Side-chain changes in a nanobody modelled against a hexapod nuclear receptor

The target was a nuclear receptor domain-containing protein from Hexapoda, the insects and their relatives, represented by a sequence that may be just one of its domains.

Target sequence: MDIPCKVCGDRSSGKHYGIYSCDGCSGFFKRSIHRNRVYTCKAQGELKGRCPIDKTHRNQCRACRLTKCFQSAMNKDGEY

Starting nanobody (VHH): EVQLVESGGGLVQAGGSLRLSCVASGISIGTHVMAWYRQPPGNERDWVATIFRSMIQYADSVKGRFTVSRDNAKNTLYLQMNSLEPEDTATYYCWDLNASIWGQGTLVTVSS

In silico complex, binder last:
Amino acid sequence: MDIPCKVCGDRSSGKHYGIYSCDGCSGFFKRSIHRNRVYTCKAQGELKGRCPIDKTHRNQCRACRLTKCFQSAMNKDGEY
Amino acid sequence: EVQLVESGGGLVQAGGSLRLSCVASGISIGTHVMAWYRQPPGNERDWVATIFRSMIQYADSVKGRFTVSRDNAKNTLYLQMNSLEPEDTATYYCWDLNASIWGQGTLVTVSS
Repeated sequence: MDIPCKVCGDRSSGKHYGIYSCDGCSGFFKRSIHRNRVYTCKAQGELKGRCPIDKTHRNQCRACRLTKCFQSAMNKDGEY
Repeated sequence: EVQLVESGGGLVQAGGSLRLSCVASGISIGTHVMAWYRQPPGNERDWVATIFRSMIQYADSVKGRFTVSRDNAKNTLYLQMNSLEPEDTATYYCWDLNASIWGQGTLVTVSS
């Protein structure tokens, strides 16, 4: 059985950046830190900073996705 | 309600050191993903470092020269900058990734 991605719960393809993660979230983290992307959460009210990050919603808020990458212990040096 | 206030920037000669502070209110920094970013003149903001719990990560360009720390009792995040180079000249920002809130920034100018 596949181990779930610690960021979004999709099927992981193995360990990337120190955690089990899917190709989508590992690629997103790589692009975010190498391109120095700055994301802003556009949600209002109680949802600001709390957008759902799961297989179907992970692309809705890049700010919250990146926060969850760090909260899930993704480490830029974890593959090197 | 959440506010981040950076301080400690200024003019320093190459090879020098500065310590930046980011005082937070409305949140407890010990439970949030906190980061330092910087914006060099005429450029986009660059990631500098991130701290979450005991995990601290640094951009390759600052690793070994900059150190992040925090004081939970003072709700303050620090950036100790050593061996400064002119390329470190930028406005430095504290960012709470959980709250999606930036501070106003503090300008660091490193002269050769």

Residues are numbered sequentially along each chain, with no antibody numbering scheme. The site on the target combined a helical face, including Leu66, Thr67, Phe70 and Gln71, with loops at Asn36 to Cys41, Lys48 to Gly49 and Ala73 to Tyr80. The nanobody met it with both its binding loops (CDRs) and its framework. All structures and shifts in binding described here were computed by a model that judged predicted interfaces, and none was measured.

Each step changed a few binder residues in the best design so far, called the reference, and was compared with it. The contact partners named for these residues always belong to the target.

The first step put proline in place of Thr50, histidine in place of Gln57 and glycine in place of Tyr58, all in CDR2. Thr50 and Gln57 had rested against the target's Phe70, and Gln57 and the Tyr58 backbone had hydrogen-bonded to its Lys76 loop. The calculation disfavored the variant. No reliable binding pose emerged, perhaps because rigid proline and flexible glycine can each unsettle a strand.

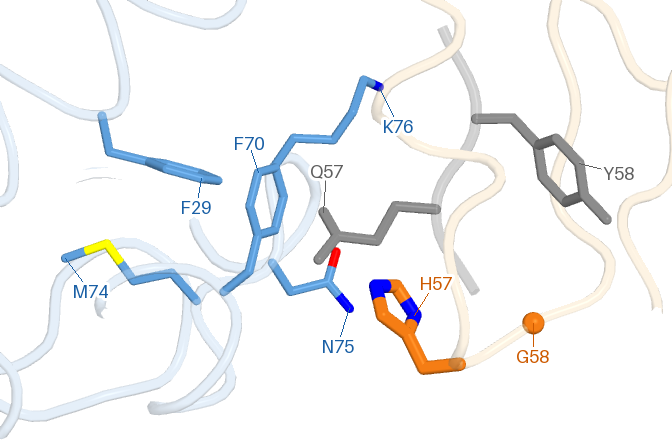
Histidine in place of Gln57 and glycine in place of Tyr58, overlaid on the reference pose, with old side chains gray, new ones orange and target residues, including Phe70, Asn75 and Lys76, blue. The close-ups each come from a single predicted structure, whose polar contacts are dashed; the discussion ignores those that don't recur across predictions.

In CDR3 came tyrosine in place of Leu97, glycine in place of Asn98 and isoleucine in place of Ser100. Leu97 had lain against the target's Thr67 and Phe70, Asn98 had only grazed the surface, and Ser100 had hydrogen-bonded to the Cys41 backbone. This set was disfavored, and its placement was uncertain. Isoleucine lacks serine's hydroxyl, which may have contributed.

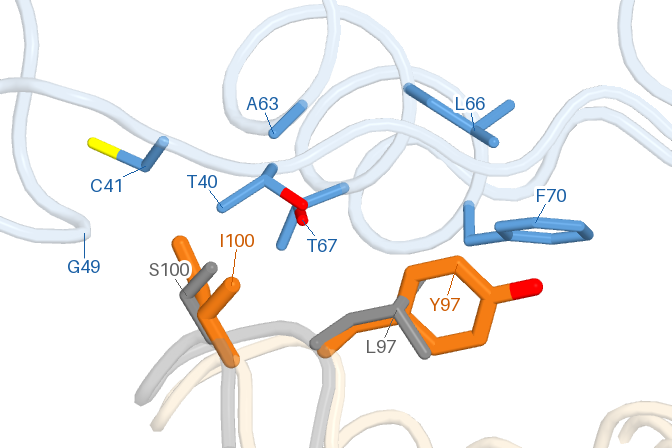
Tyrosine in place of Leu97 and isoleucine in place of Ser100, with target Cys41, Thr67 and Phe70.

Tyrosine in place of Phe52, a CDR2 residue lying against the target's Gln71, was paired with arginine in place of the loosely engaged Asn98. The pair was disfavored by the calculation. Tyrosine kept the Gln71 contact and the binder's Ser100 gained one with Thr40, while arginine reached the target's Gly49 and Arg50. Repulsion between the arginines was a plausible cost.

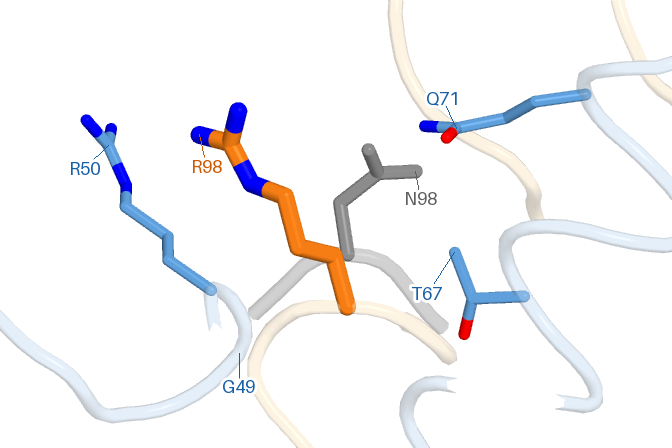
Arginine in place of Asn98, with target Gly49 and Arg50.

The next step placed alanine in place of Val33 in CDR1 and glutamate in place of Ile101 in CDR3. Val33 had touched the target's Phe70 and Gln71, whereas Ile101 had hardly reached Lys48. The calculation strongly disfavored the result and gave no dependable pose. Alanine may have fitted the helix less closely than valine, though its effect was not isolated.

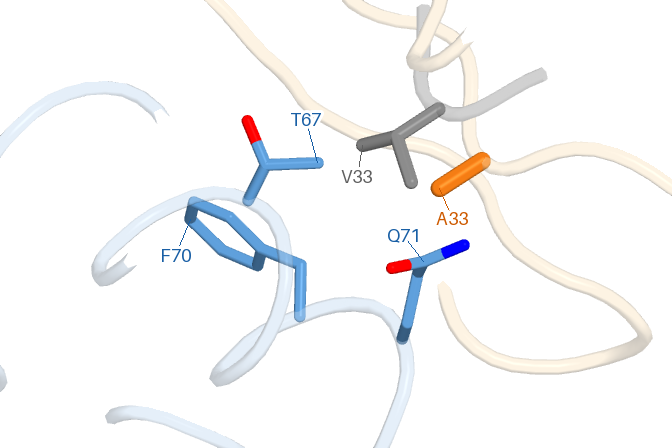
Alanine in place of Val33, with target Thr67, Phe70 and Gln71.

Glutamine in place of Val33 and serine in place of Phe52 altered neighbors of the target's Gln71, and came with tyrosine in place of Ala99, a CDR3 residue skimming Lys48. This combination was heavily disfavored. With the pose unresolved, a poorer nonpolar fit against the helix could only be inferred.

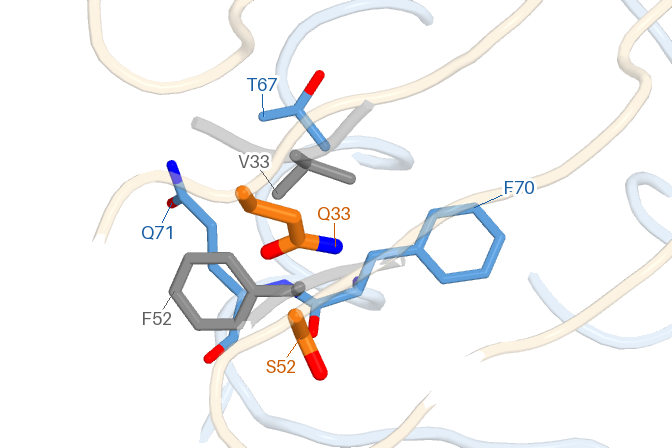
Glutamine in place of Val33 and serine in place of Phe52, with target Phe70 and Gln71.

Another variant carried asparagine in place of Phe52, histidine in place of Gln57 and valine in place of Ser100. Phe52 had covered the target's Gln71, while Gln57 had hydrogen-bonded to the backbone of Met74 and Lys76, and Ser100 to that of Cys41. It was disfavored by a wide margin and could not be placed reliably. Such bonds depend on reach and direction, which the replacements may have failed to supply.

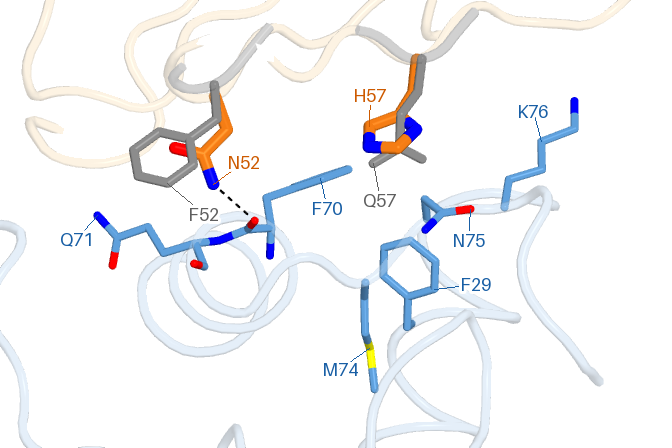
Histidine in place of Gln57 and asparagine in place of Phe52, with target Gln71, Met74 and Lys76.

Then came phenylalanine in place of Tyr58, glycine in place of Ala59 and valine in place of Leu97. The Tyr58 backbone had bonded to the target's Lys76, Ala59 had no steady partner, and Leu97 had met Thr67 and Phe70. The calculation disfavored these changes, leaving the pose in doubt. Valine may have been too short to reach the helix well.

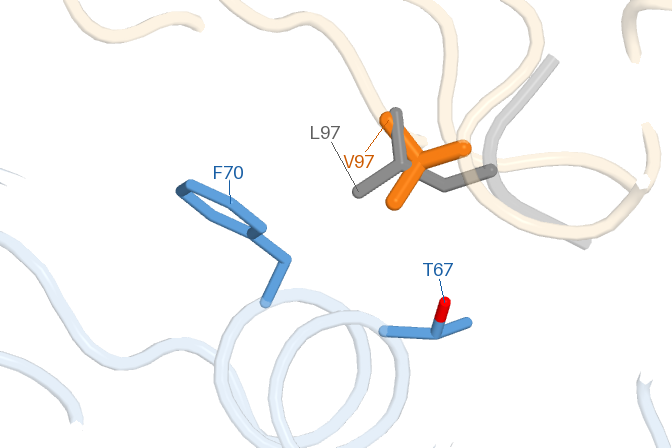
Valine in place of Leu97, with target Thr67 and Phe70.

Leucine in place of Phe52, glutamine in place of Tyr58 and isoleucine in place of Leu97 changed residues that had met the target's Gln71, Lys76 and Phe70, respectively. The variant was strongly disfavored, with no trustworthy pose. Isoleucine branches closer to the backbone than leucine and may have fitted differently, but any of the changes could have been responsible.

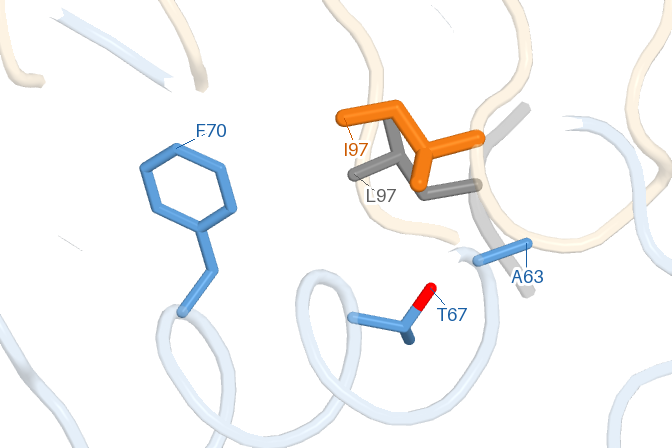
Isoleucine in place of Leu97, with target Ala63, Thr67 and Phe70.

The following step combined lysine in place of Thr50, beside the target's Phe70, with isoleucine in place of Ser100, the partner of its Cys41 backbone. The calculation sharply disfavored it and settled on no clear arrangement. Burying a charge and giving up a hydrogen bond were both possible penalties.

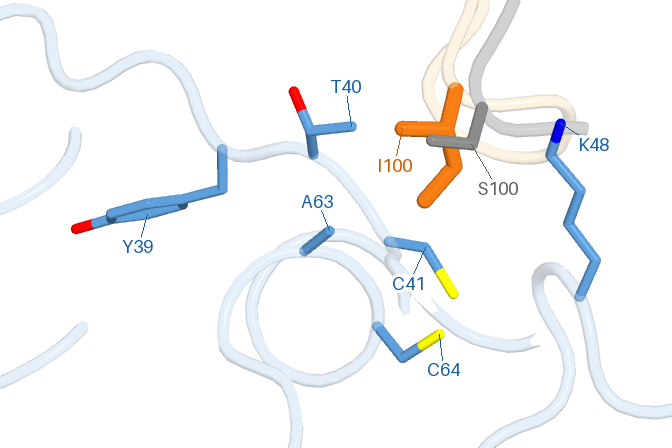
Isoleucine in place of Ser100, with target Thr40, Cys41 and Lys48.

Isoleucine in place of Val33 came with glutamine in place of Met55 and serine in place of Ala59, both in CDR2. Val33 had leaned on the target's Phe70 and Gln71, Met55 on Ala73, and Ala59 on nothing consistently. This set was strongly disfavored. Its pose was uncertain, but binder position 33 may have had little room for even one extra carbon.

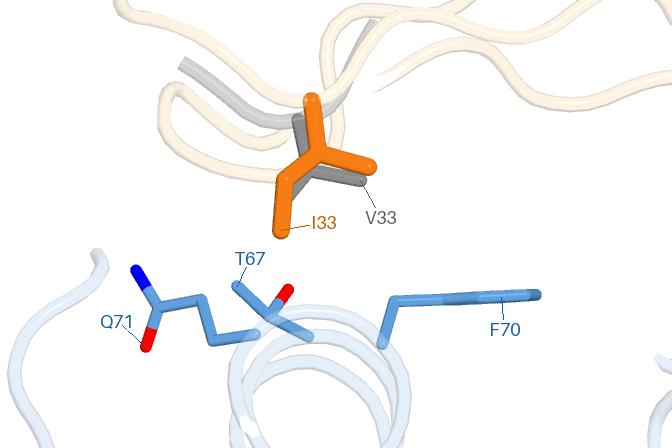
Isoleucine in place of Val33, with target Thr67, Phe70 and Gln71.

Next were leucine in place of Phe52, against the target's Gln71, and lysine in place of Ile101, at the fringe of Lys48. The calculation disfavored the pair. Leucine still met Gln71, but the binder's Val33 no longer did, and the new lysine found no lasting partner. The phenyl ring may have supported the neighboring packing better.

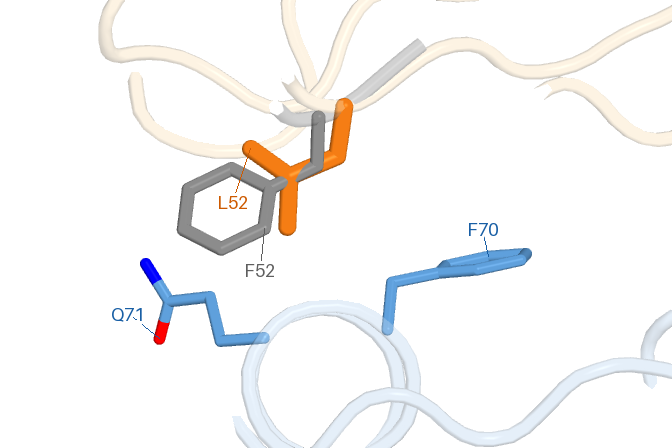
Leucine in place of Phe52, with target Phe70 and Gln71.

Glycine in place of Arg53 in CDR2 was combined with glutamine in place of Met55 and glycine in place of Asn98. Of the old residues, only Met55 had made firm contact, with the target's Ala73. The calculation was roughly indifferent, so the starting design remained the reference. Glutamine kept the Ala73 contact, the Gly98 backbone hydrogen-bonded to the target's Gly49 and Thr67, and the binder's Ser100 reached Thr40. Added flexibility from the glycines may have offset these gains.

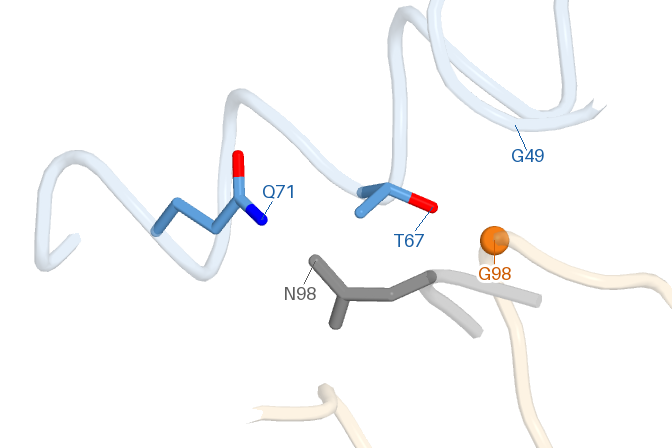
Glycine in place of Asn98, with target Gly49, Thr67 and Gln71.

A further step put isoleucine in place of Val33, arginine in place of Ser100 and leucine in place of Ile101. The originals had, in turn, touched the target's helix, bonded to Cys41 and brushed Lys48. The result was heavily disfavored and lacked a convincing pose. Extra bulk at binder position 33 or 100 was a possible cause.

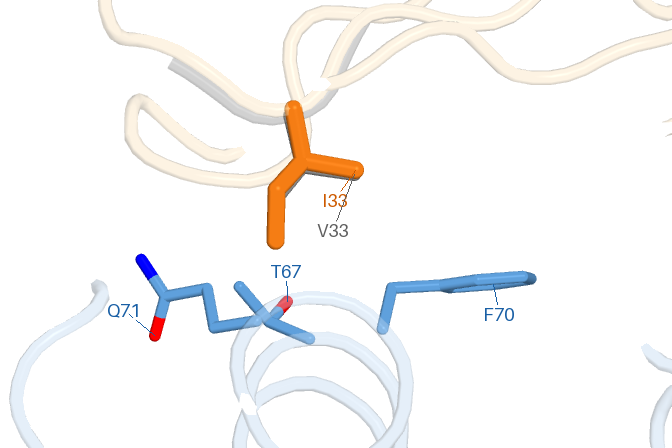
Isoleucine in place of Val33, overlaid on the reference pose, with target Thr67, Phe70 and Gln71.

Isoleucine in place of Thr50, leucine in place of Tyr58 and phenylalanine in place of Leu97 followed. Thr50 and Leu97 had both touched the target's Phe70, Leu97 had also met Thr67, and the Tyr58 backbone had bonded to Lys76. The calculation strongly favored this variant, and it became the reference with all three changes.

Ile50 stayed against Phe70, Leu58 preserved the backbone bond, and Phe97 kept leucine's contacts while extending to the target's Leu66. Nearby, the binder's Ala99 gained a backbone hydrogen bond to Lys48, and Ser100 met Thr40. Fuller nonpolar coverage of the helix was a likely reason, although no single change could be credited.

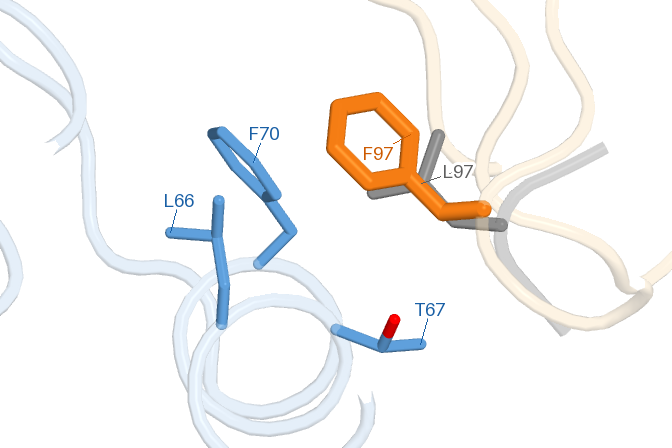
Phenylalanine in place of Leu97, with target Leu66, Thr67 and Phe70.

The new reference received methionine in place of Ile50, next to the target's Phe70, and tryptophan in place of Leu58, whose backbone bonded to Lys76. These changes were disfavored. Both contacts survived, but in the binder's framework Asp46 lost its hydrogen bond to Asn36 and Trp47 its packing against the target's Ile33. The longer side chains may have nudged the framework away.

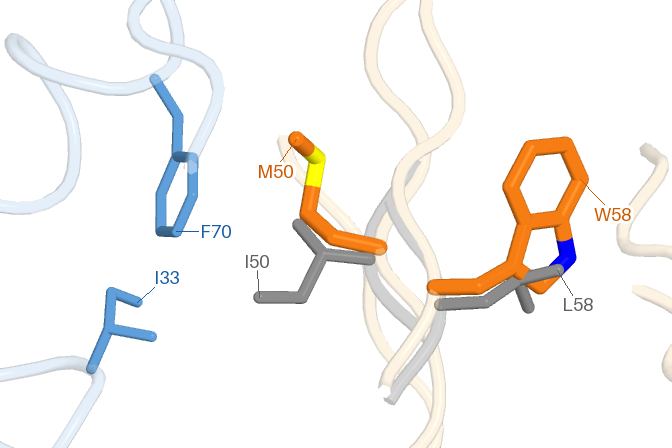
Methionine in place of Ile50 and tryptophan in place of Leu58, with target Ile33 and Phe70.

Tryptophan in place of Val33 and histidine in place of Phe52 altered residues lying on the target's Phe70 and Gln71, respectively. The calculation disfavored them by a large margin and yielded no secure pose. Tryptophan was probably too large for a space that suited valine.

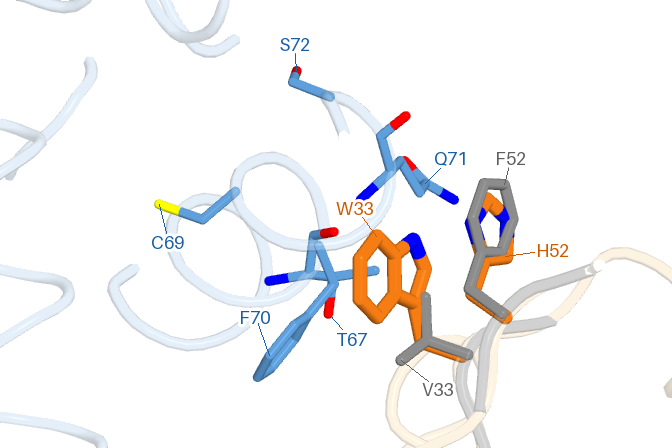
Tryptophan in place of Val33 and histidine in place of Phe52, overlaid on the reference pose, with target Phe70 and Gln71.

Within CDR2, phenylalanine in place of Ile56 was paired with valine in place of Leu58. Ile56 had grazed the target's Asn75, and Leu58 had held the backbone bond to Lys76. The pair was favored by the calculation and carried forward into the reference. Phe56 only brushed Asn75 and Tyr80, Val58 kept the bond, and the binder's Gln57 lost its contact with Phe70. These contacts did not explain the gain.

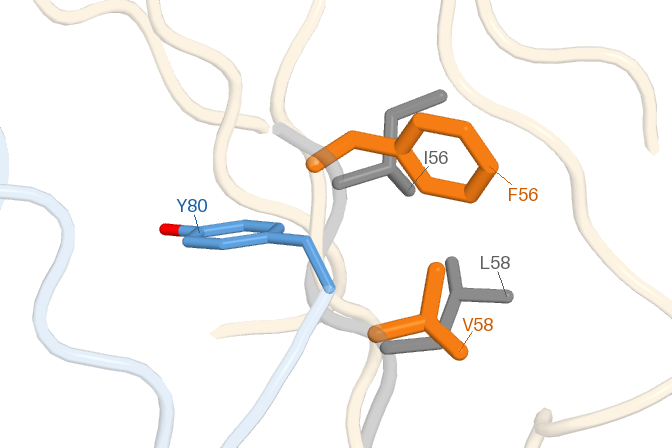
Valine in place of Leu58 and phenylalanine in place of Ile56, with target Tyr80.

Arginine in place of Phe52, leucine in place of Phe56 and threonine in place of Phe97 came next. Phe52 had covered the target's Gln71, Phe56 had skimmed Asn75 and Tyr80, and Phe97 had spanned Leu66, Thr67 and Phe70. The variant was strongly disfavored, and its position on the target was unclear. Polar replacements probably served the helix less well than the rings had.

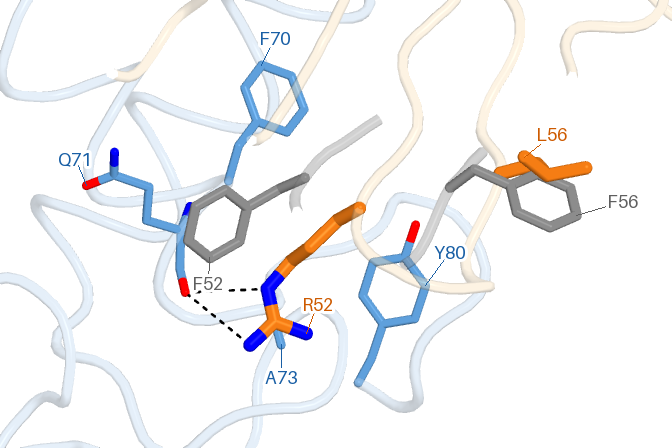
Arginine in place of Phe52 and leucine in place of Phe56, with target Gln71, Ala73 and Tyr80.

Aspartate in place of Ala59, which lightly touched the target's Lys76, was joined by tyrosine in place of Phe97, which lay across the helix. The calculation heavily disfavored the pair. Tyrosine still met Leu66, Thr67 and Phe70, and aspartate had no stable partner. However, the binder's Asp46 lost its packing against Asn36, and Trp47 lost its hydrogen bond and packing with the target's Ile33. Either the new charge or the added hydroxyl may have shifted the binder.

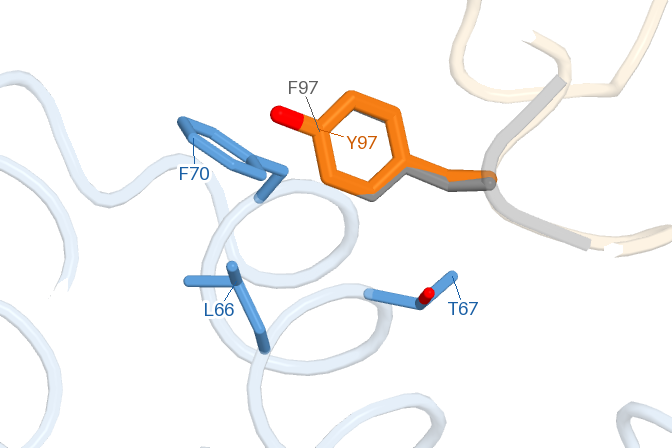
Tyrosine in place of Phe97, with target Leu66, Thr67 and Phe70.

The best design overall carried isoleucine in place of Thr50, phenylalanine in place of Ile56, valine in place of Tyr58 and phenylalanine in place of Leu97. It was strongly favored over the start, and its interface was predicted with confidence.

Final sequence: EVQLVESGGGLVQAGGSLRLSCVASGISIGTHVMAWYRQPPGNERDWVAIIFRSMFQVADSVKGRFTVSRDNAKNTLYLQMNSLEPEDTATYYCWDFNASIWGQGTLVTVSS

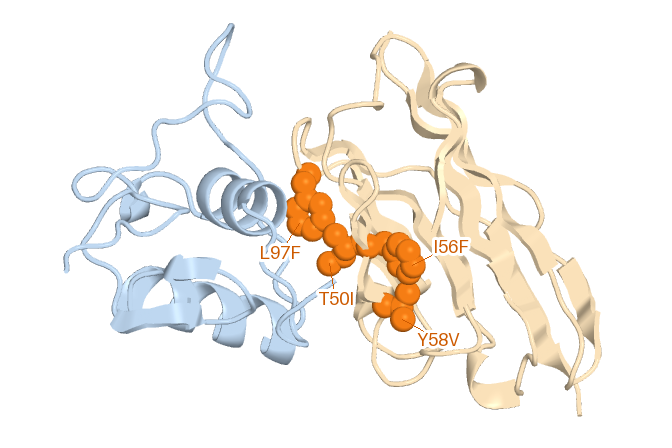
The whole final complex, with the target pale blue, the binder pale orange and side chains that differ from the start as orange spheres.

Against this target, the predictions favored a closely fitted nonpolar surface over the helix from Leu66 to Gln71. The binder supplied it with a small branched valine at 33, isoleucine at 50 and phenyl rings at 52 and 97. Every variant that replaced Val33 or Phe52 was disfavored, though always alongside other changes.

Around that patch, the favored designs kept the binder's polar Gln57 and Ser100 bonded to the target's backbone. Binder position 58 bonded through its own backbone and accepted leucine or valine, the latter together with phenylalanine at 56. The framework also carried the interface: Tyr37 and Trp102 met the target's Val38, Asp46 and Trp47 held its Asn36, and Asp60 and Lys63 formed salt bridges with its Lys76 and Asp77.

With the caution that changes came in groups, the predictions argued against resizing binder position 33, putting polar side chains at 52 or 97, placing proline or lysine at 50, or removing the hydroxyl at 100. They also weighed against positive charge beside the target's Arg50, and against changes that preserved local contacts while loosening the framework's hold on the target's Ile33 and Asn36.